Reading a nanobody's grip on TusB, one swap at a time

Start with E54 on the target. It sits on a helix at the edge of the binding site, and it is one of the few charged residues on a surface that is otherwise mostly neutral: a strand carrying Y60, another carrying T79 and L80, and a loop running from I71 to V78. A binder here has to satisfy that acid and also settle against a good deal of uncharged surface.

The target is TusB, a sulfurtransferase complex subunit from Denitrificimonas caeni, and TusB proteins belong to a relay that passes sulfur along for tRNA modification. The binder is a nanobody, a single antibody domain that reaches its target mainly through three loops, CDR1, CDR2 and CDR3. Both chains are numbered straight through from their first residue. Everything I describe, structures and outcomes alike, is computed by a model and not measured, so treat it as likely but unverified.

The target reads: MTTLHILNAAAAQSTQLQSCLRFLSAEDAILLCGEAVQALRAQSLAAQQLLACEQTYALYALEEDVLARGIDATAMPVTLVDYPAFVALTLTYTRVNSWT

The starting binder reads: DVQLQASGGGSVQAGGSLRLSCVASQNTFDAIDVGWYRQVPGSQRERVALITSRSTYPAGSVEGRFTISRDNAKNSIYLQMNNLKPEDSAVYYCRAVGGGIYWGQGTQVTVSS

Computed backbone of the complex, before any changes:
């Protein structure tokens, strides 16, 4: 069973990120959208948390949200997706869990 | 339905090189991402290298030694493994995501000291 965890809330969401990371299973994925993409800013606490177990899950982010905020995500092992690819991900994983 | 076929594993002495190949049965390189993973018995599968539309990302433990690449004309991805170490011994899997999650069958890499 593979779960896609969607995070879409503001940077004050460090508790949600921590909770999400605690519930990760092997081969799960995290998708960042909305204000959650702030976690991709280099040197942020959230980015450090994401990198600490980077090899055990897949990391995605909605490209339009990243671009709208001027975030340079090149140092992060993140796959930027457009909206059609985002929809494809929700159909690809066996479970979707939204963290709002 | 996409099938991935991984090959190129084998036995090699420490310091040696191997090149893994993964061929897709259809155009998977419109996929959301593709990558190489490895698993040692008793451990969970871990990512070794990832290709996205923007760049390639080797894991820190293999950075500078392993290079992931793709050839879209051949529907293939590759993992060039240089300066192999005994801790690189594992079953290596290729993976593609797009319309589903697709795994190749594993190819064993054994590095002797």

In the starting model, the binder's framework residue R47 pairs with the target's E54 and Q55. In CDR1, I32 rests on Y60, A85 and L89, while D33 hydrogen-bonds to Y60. Y57 in CDR2 meets M76 and P77, and in CDR3, R95 reaches Y93 while I101 covers T2, T92 and Y93. Each trial alters the best design so far, which I call the template. Try to guess each result before I give it.

Trial 1 is R54Y/P58Y, both in CDR2. R54 lies against the target's L80, and P58 has no steady contact with the target. The R54Y/P58Y variant is predicted to bind the target better, and it becomes the template. Y54 now covers A73 and T74 as well as L80, while Y58 still touches nothing steadily. My inference is that a broad aromatic ring suits this neutral loop better than a charged chain does, though the two swaps arrive together and can't be separated here.

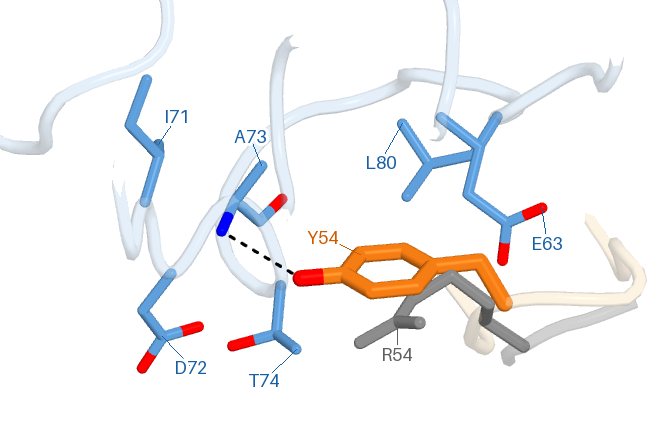
Close-up of R54Y, with the old side chain in gray, the new one in orange and target residues, including A73, T74 and L80, in blue. In every panel, a dashed line is a polar contact in that particular model; a bond that most other predictions lack is treated as absent in the text.

Trial 2 moves to CDR3 with G100H/I101L. G100 sits loosely near the target's T92, and I101 packs against T2, T92 and Y93. The sequence containing G100H/I101L is predicted to bind the target more loosely, so the template stays. H100 is no closer to T92 than the glycine was, and L101 now rests on E27, away from its old neighbors. The likely cost is that a greasy side chain trades a mostly uncharged pocket for an acid, but the pair doesn't tell us which swap matters more.

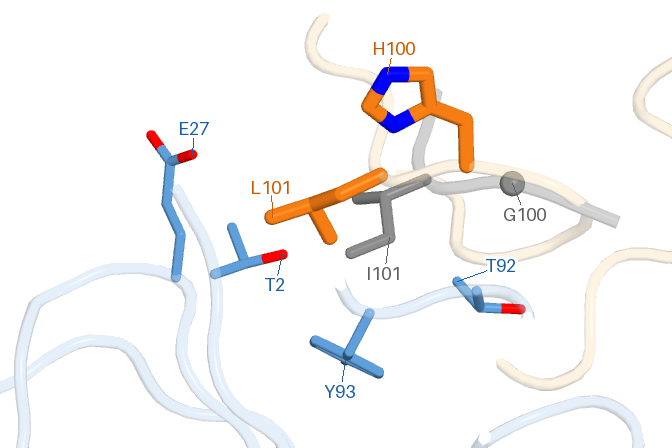
Close-up of I101L and G100H, with T2, E27, T92 and Y93 of the target.

Trial 3 returns to CDR2 with S53R/Y57F. S53 only grazes the target's L80, and Y57 lies on A75, M76 and P77. Predicted affinity after S53R/Y57F stands below that of the template, which is kept. R53 forms a salt bridge with the target's E63, and F57 keeps all three of its neighbors. But the whole binder shifts: I32 leaves Y60 and L89, and D33 loses its hydrogen bond to Y60. It seems the new charge pair doesn't repay what CDR1 gives up.

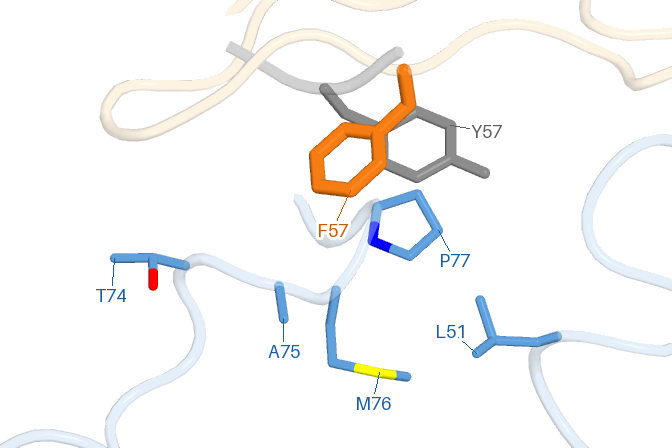
Close-up of Y57F, with T74, A75, M76 and P77 of the target.

Trial 4 is S55N/Y57H. S55 is loosely placed near the target's T74, and Y57 still covers A75, M76 and P77. Judged against the template, S55N/Y57H is predicted to confer improved binding to the target, and it is the new template. N55 hydrogen-bonds to the backbone of T74 and M76. H57 hydrogen-bonds to E54 and keeps P77, and R47 regains its salt bridge with E54. Polar side chains plausibly suit the exposed backbone and the acid here, with the credit shared between the two swaps.

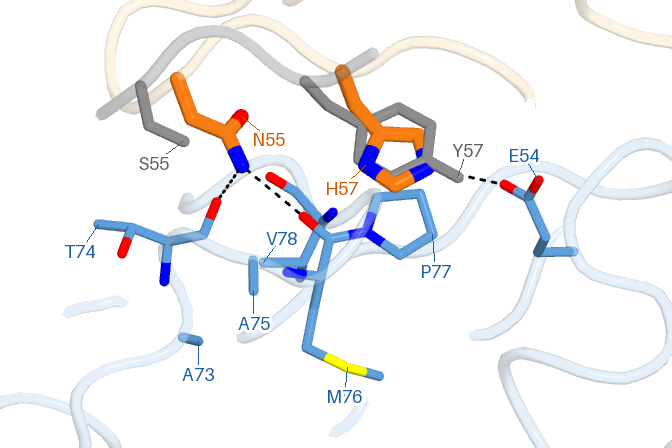
Close-up of Y57H and S55N, with E54, T74, M76 and P77 of the target.

Trial 5 is Y54R/H57F. Y54 hydrogen-bonds to the backbone of the target's A73 and T74 and packs on both, as well as on V78 and L80. H57 holds E54 and P77. The way I see it, Y54R/H57F is a predicted loss for binding, and the template stands. R54 turns to E63 and L80, F57 rests on M76 and P77, and R47 drops its contacts with E54. One reading is that phenylalanine can't offer E54 a polar partner, but R54 changes at the same time.

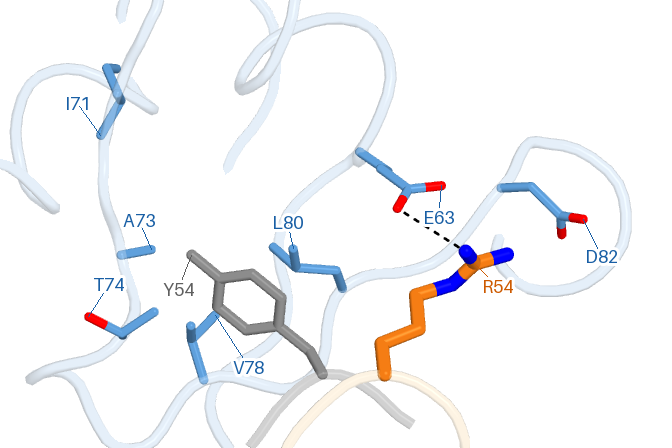
Close-up of Y54R, with E63, A73, T74 and L80 of the target.

Trial 6 is a single swap in CDR3, G99L. G99 sits near the target's T92 without a firm contact. Variant G99L, target affinity versus the template: predicted similar. The template is unchanged. L99 hovers near A88 and T92, no more firmly than before, and R47 loses its salt bridge with E54. The added bulk probably finds too little surface to pay off.

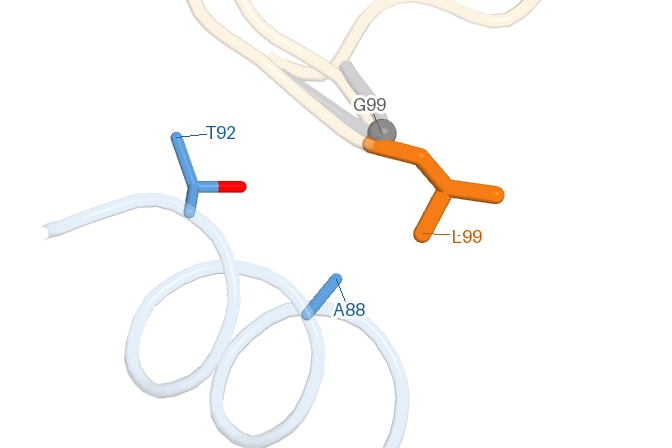
Close-up of G99L, with A88 and T92 of the target.

Trial 7 is Y54R alone, with H57 left in place. Y54 has the same contacts as before: the backbone of the target's A73 and T74, plus packing on those two, V78 and L80. The Y54R variant is predicted to bind the target worse, and we keep the template. R54 pairs with E63 and holds on to L80, but the loop contacts go. This time the swap stands alone, so the loss is its own, and the inference is that one salt bridge doesn't replace an aromatic ring spread across the loop.

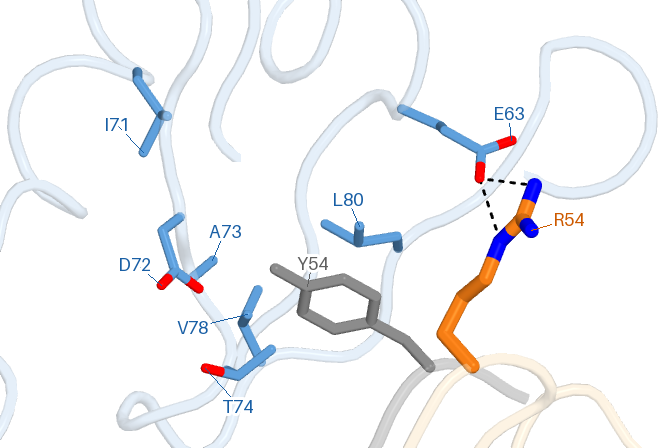
Close-up of Y54R, with E63, A73, T74, V78 and L80 of the target.

Trial 8 pairs CDR1 with CDR2: D33E/A59Y. D33 hydrogen-bonds to the target's Y60 and packs on it, and A59 sits against Q55. The sequence containing D33E/A59Y is predicted to bind the target far more loosely, so the template remains. E33 still reaches Y60 and adds T79, while Y59 moves to P77. Yet the pose shifts, and R47 loses E54 and its backbone pairing with Q55. Both new side chains are larger, and the extra size probably pushes the binder out of place, though the pair doesn't say which one does it.

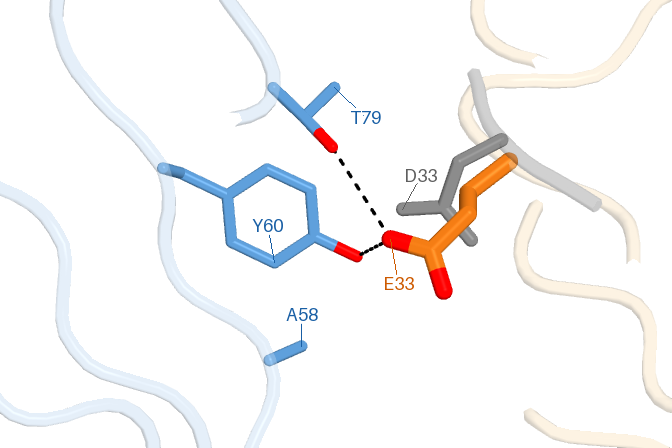
Close-up of D33E, with A58, Y60 and T79 of the target.

Trial 9 is G99H/G100N in CDR3. Both glycines lie near the target's T92 without gripping it. Predicted affinity after G99H/G100N stands level with that of the template, which carries on. The backbone of H99 and that of G98 now hydrogen-bond to T92, N100 stays loose, and E46 reaches Q55. These extra contacts don't explain why nothing is gained; perhaps the new polar groups gain little over the water they give up.

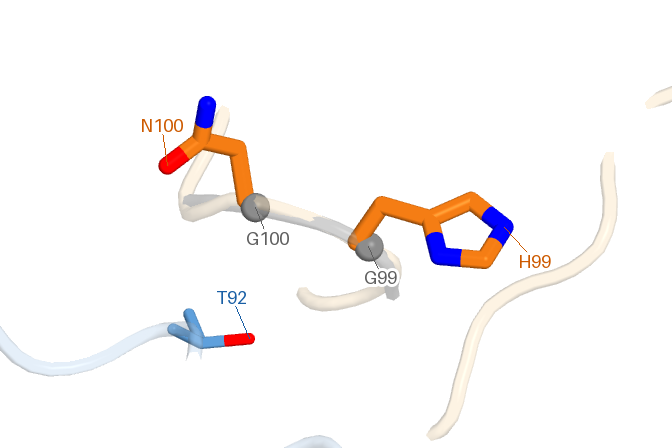
Close-up of G99H and G100N, with T92 of the target.

Trial 10 is H57V. H57 hydrogen-bonds to the target's E54 and packs on P77. Judged against the template, H57V is predicted to confer diminished binding to the target, and the template holds. V57 keeps P77 but has nothing polar for E54, and R47 loses its salt bridge there along with its backbone pairing to Q55. A small greasy side chain is likely a poor neighbor for that acid.

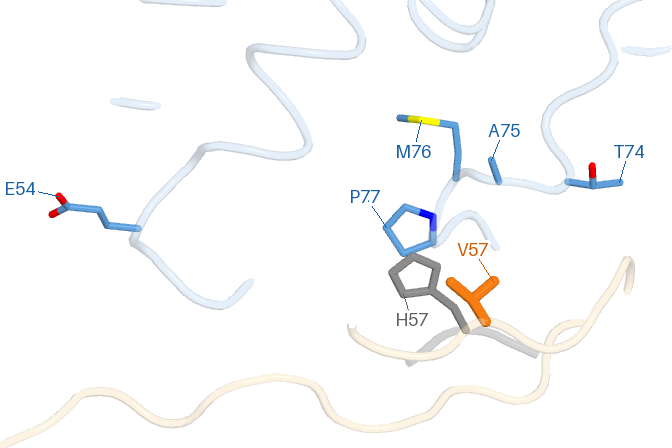
Close-up of H57V, with E54, M76 and P77 of the target.

Trial 11 is R95D/V97Y in CDR3. R95 hydrogen-bonds to the target's Y93, and V97 lies close to Y60, L89 and T92. The way I see it, R95D/V97Y is a large predicted loss for binding, and the template stays. The model can't settle on a placement for this variant, so there are no new contacts to read. A plausible reason is that a short acid can't do the work of a long, positively charged arginine, while the bulk of Y97 may add to the trouble.

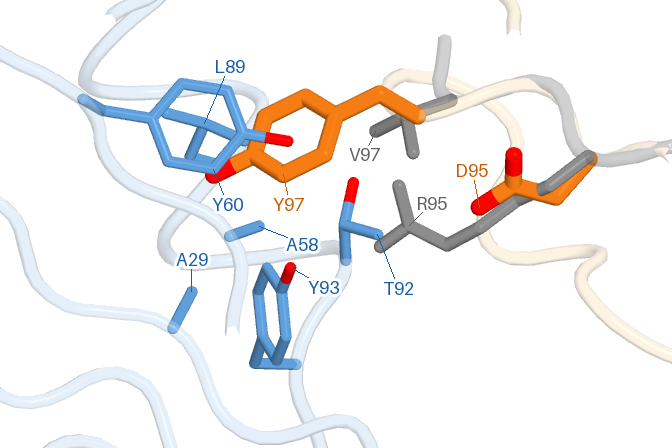
Close-up of V97Y and R95D, laid onto the earlier design's pose, with Y60, L89, T92 and Y93 of the target.

Trial 12 is T52V/G100I. T52 packs on the target's T79, and G100 rests loosely by T92. Variant T52V/G100I, target affinity versus the template: predicted much lower. The template is kept. Again the model gives no trustworthy placement, so the contacts can't explain the drop. Valine is close to threonine in size but lacks its hydroxyl, and isoleucine puts bulk where there was none; either could be to blame.

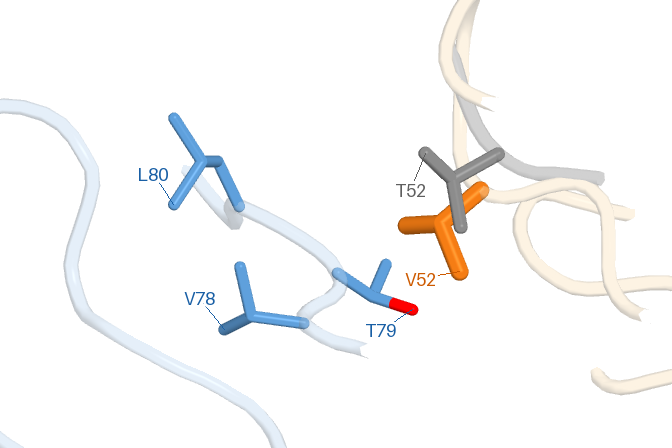
Close-up of T52V, laid onto the earlier design's pose, with V78, T79 and L80 of the target.

Trial 13 is H57R. H57 still holds the target's E54 and P77. The H57R variant is predicted to bind the target worse, and the template stays. That is curious, because R57 makes a salt bridge with E54, hydrogen-bonds to the backbone of A75 and packs on M76 and P77. Meanwhile L50 leaves P77, and Y54 loses its hydrogen bond to A73. Perhaps the longer side chain crowds its neighbors, but the contacts alone don't settle it.

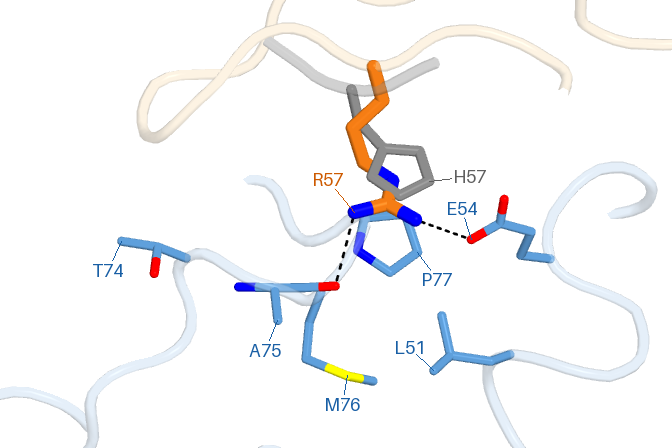
Close-up of H57R, with E54, A75, M76 and P77 of the target.

Trial 14 is V34M in CDR1. V34 makes no steady contact with the target. The sequence containing V34M is predicted to bind the target more tightly, and it becomes the template. M34 makes no steady contact either, and the only change nearby is that Y54 lets go of V78. So the contacts don't explain the gain. The effect must be indirect, and a larger greasy side chain may simply pack better inside the binder.

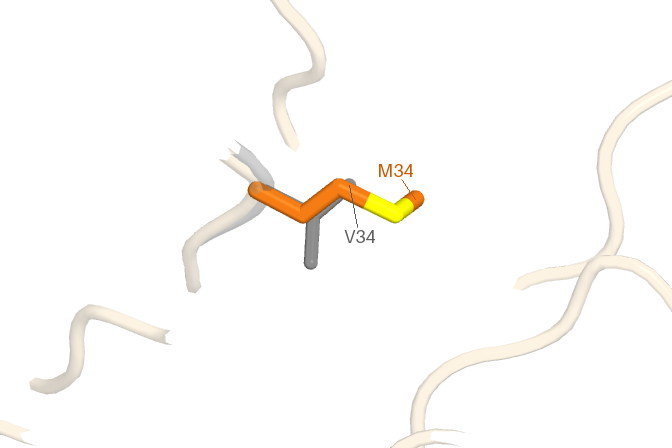
Close-up of V34M, where no target residue is close enough to be drawn.

Trial 15 is Y54D/N55M. Y54 hydrogen-bonds to the backbone of the target's A73 and T74 and packs on both and on L80, while N55 hydrogen-bonds to the backbone of M76 and V78. Predicted affinity after Y54D/N55M stands far below that of the template, which is retained. D54 now sits near E63, acid facing acid, and M55 has only loose contact with T74, M76 and V78. Repulsion is a likely part of the cost, alongside the lost hydrogen bonds.

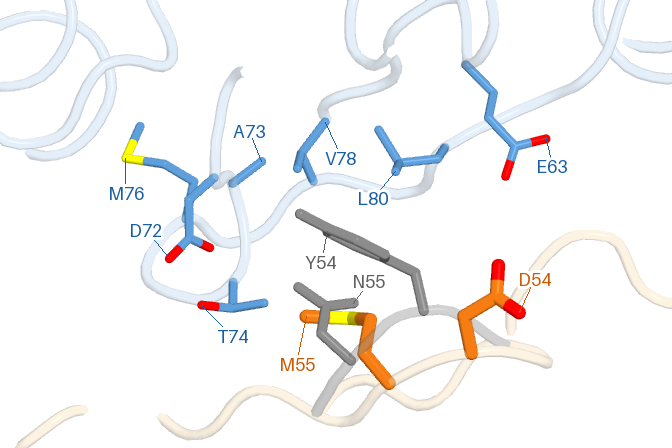
Close-up of Y54D and N55M, with E63, A73, T74, M76 and V78 of the target.

Trial 16 is I32L/N55Y. I32 packs on the target's Y60, A85 and L89, and N55 holds the backbone of M76 and V78. Judged against the template, I32L/N55Y is predicted to confer severely diminished binding to the target, so the template is unchanged. No reliable placement emerges, and there are no new contacts to describe. Tyrosine is much bulkier than asparagine and may not fit so close to the loop, but I32L could also contribute.

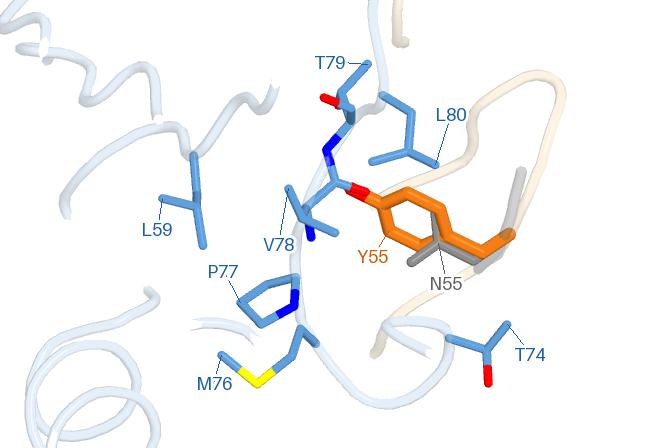
Close-up of N55Y, laid onto the earlier design's pose, with T74, M76, P77 and V78 of the target.

That leaves the design from trial 14 as the best overall. It carries V34M, R54Y, S55N, Y57H and P58Y, and its affinity is predicted to be far higher than that of the starting binder.

The final binder reads: DVQLQASGGGSVQAGGSLRLSCVASQNTFDAIDMGWYRQVPGSQRERVALITSYNTHYAGSVEGRFTISRDNAKNSIYLQMNNLKPEDSAVYYCRAVGGGIYWGQGTQVTVSS

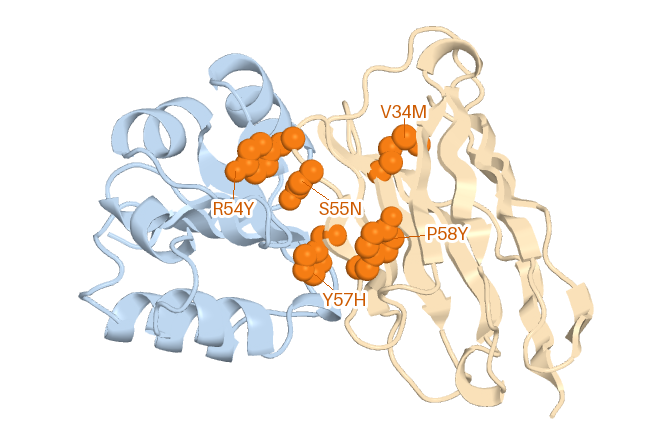
The whole final complex, with the target in pale blue, the binder in pale orange and the side chains that differ from the start as orange spheres.

So what does this target want? The predictions favor a CDR2 that fits the loop from A73 to V78. Position 54 wants an aromatic side chain with a polar group: tyrosine covers A73, T74 and L80, arginine alone is predicted to be worse, and aspartate falls in a pair. Position 55 appears to want a small polar side chain that can reach the loop's backbone, though asparagine is never tested apart from other swaps. Position 57 favors histidine. Valine and arginine each lose on their own, and phenylalanine loses in company, so neither grease nor full charge looks like a substitute.

Around that loop, keep what already fits. I32 against Y60, A85 and L89, D33 on Y60, T52 on T79, A59 by Q55, R95 at Y93 and I101 by T92 and Y93 all sit in pairs that lose when changed, so each is a sensible residue to keep but not a proven need. R47 spans E54 and Q55 and is never swapped. Its salt bridge is absent in some designs that hold level or improve, so don't judge a design by that one contact. Position 99 tolerates change without reward, and position 34 shows that a residue off the interface can still matter.

As for what to avoid, the predictions warn against chasing E63 with an arginine at the cost of other contacts, against placing an acid near it, and against adding bulk where the binder already sits close.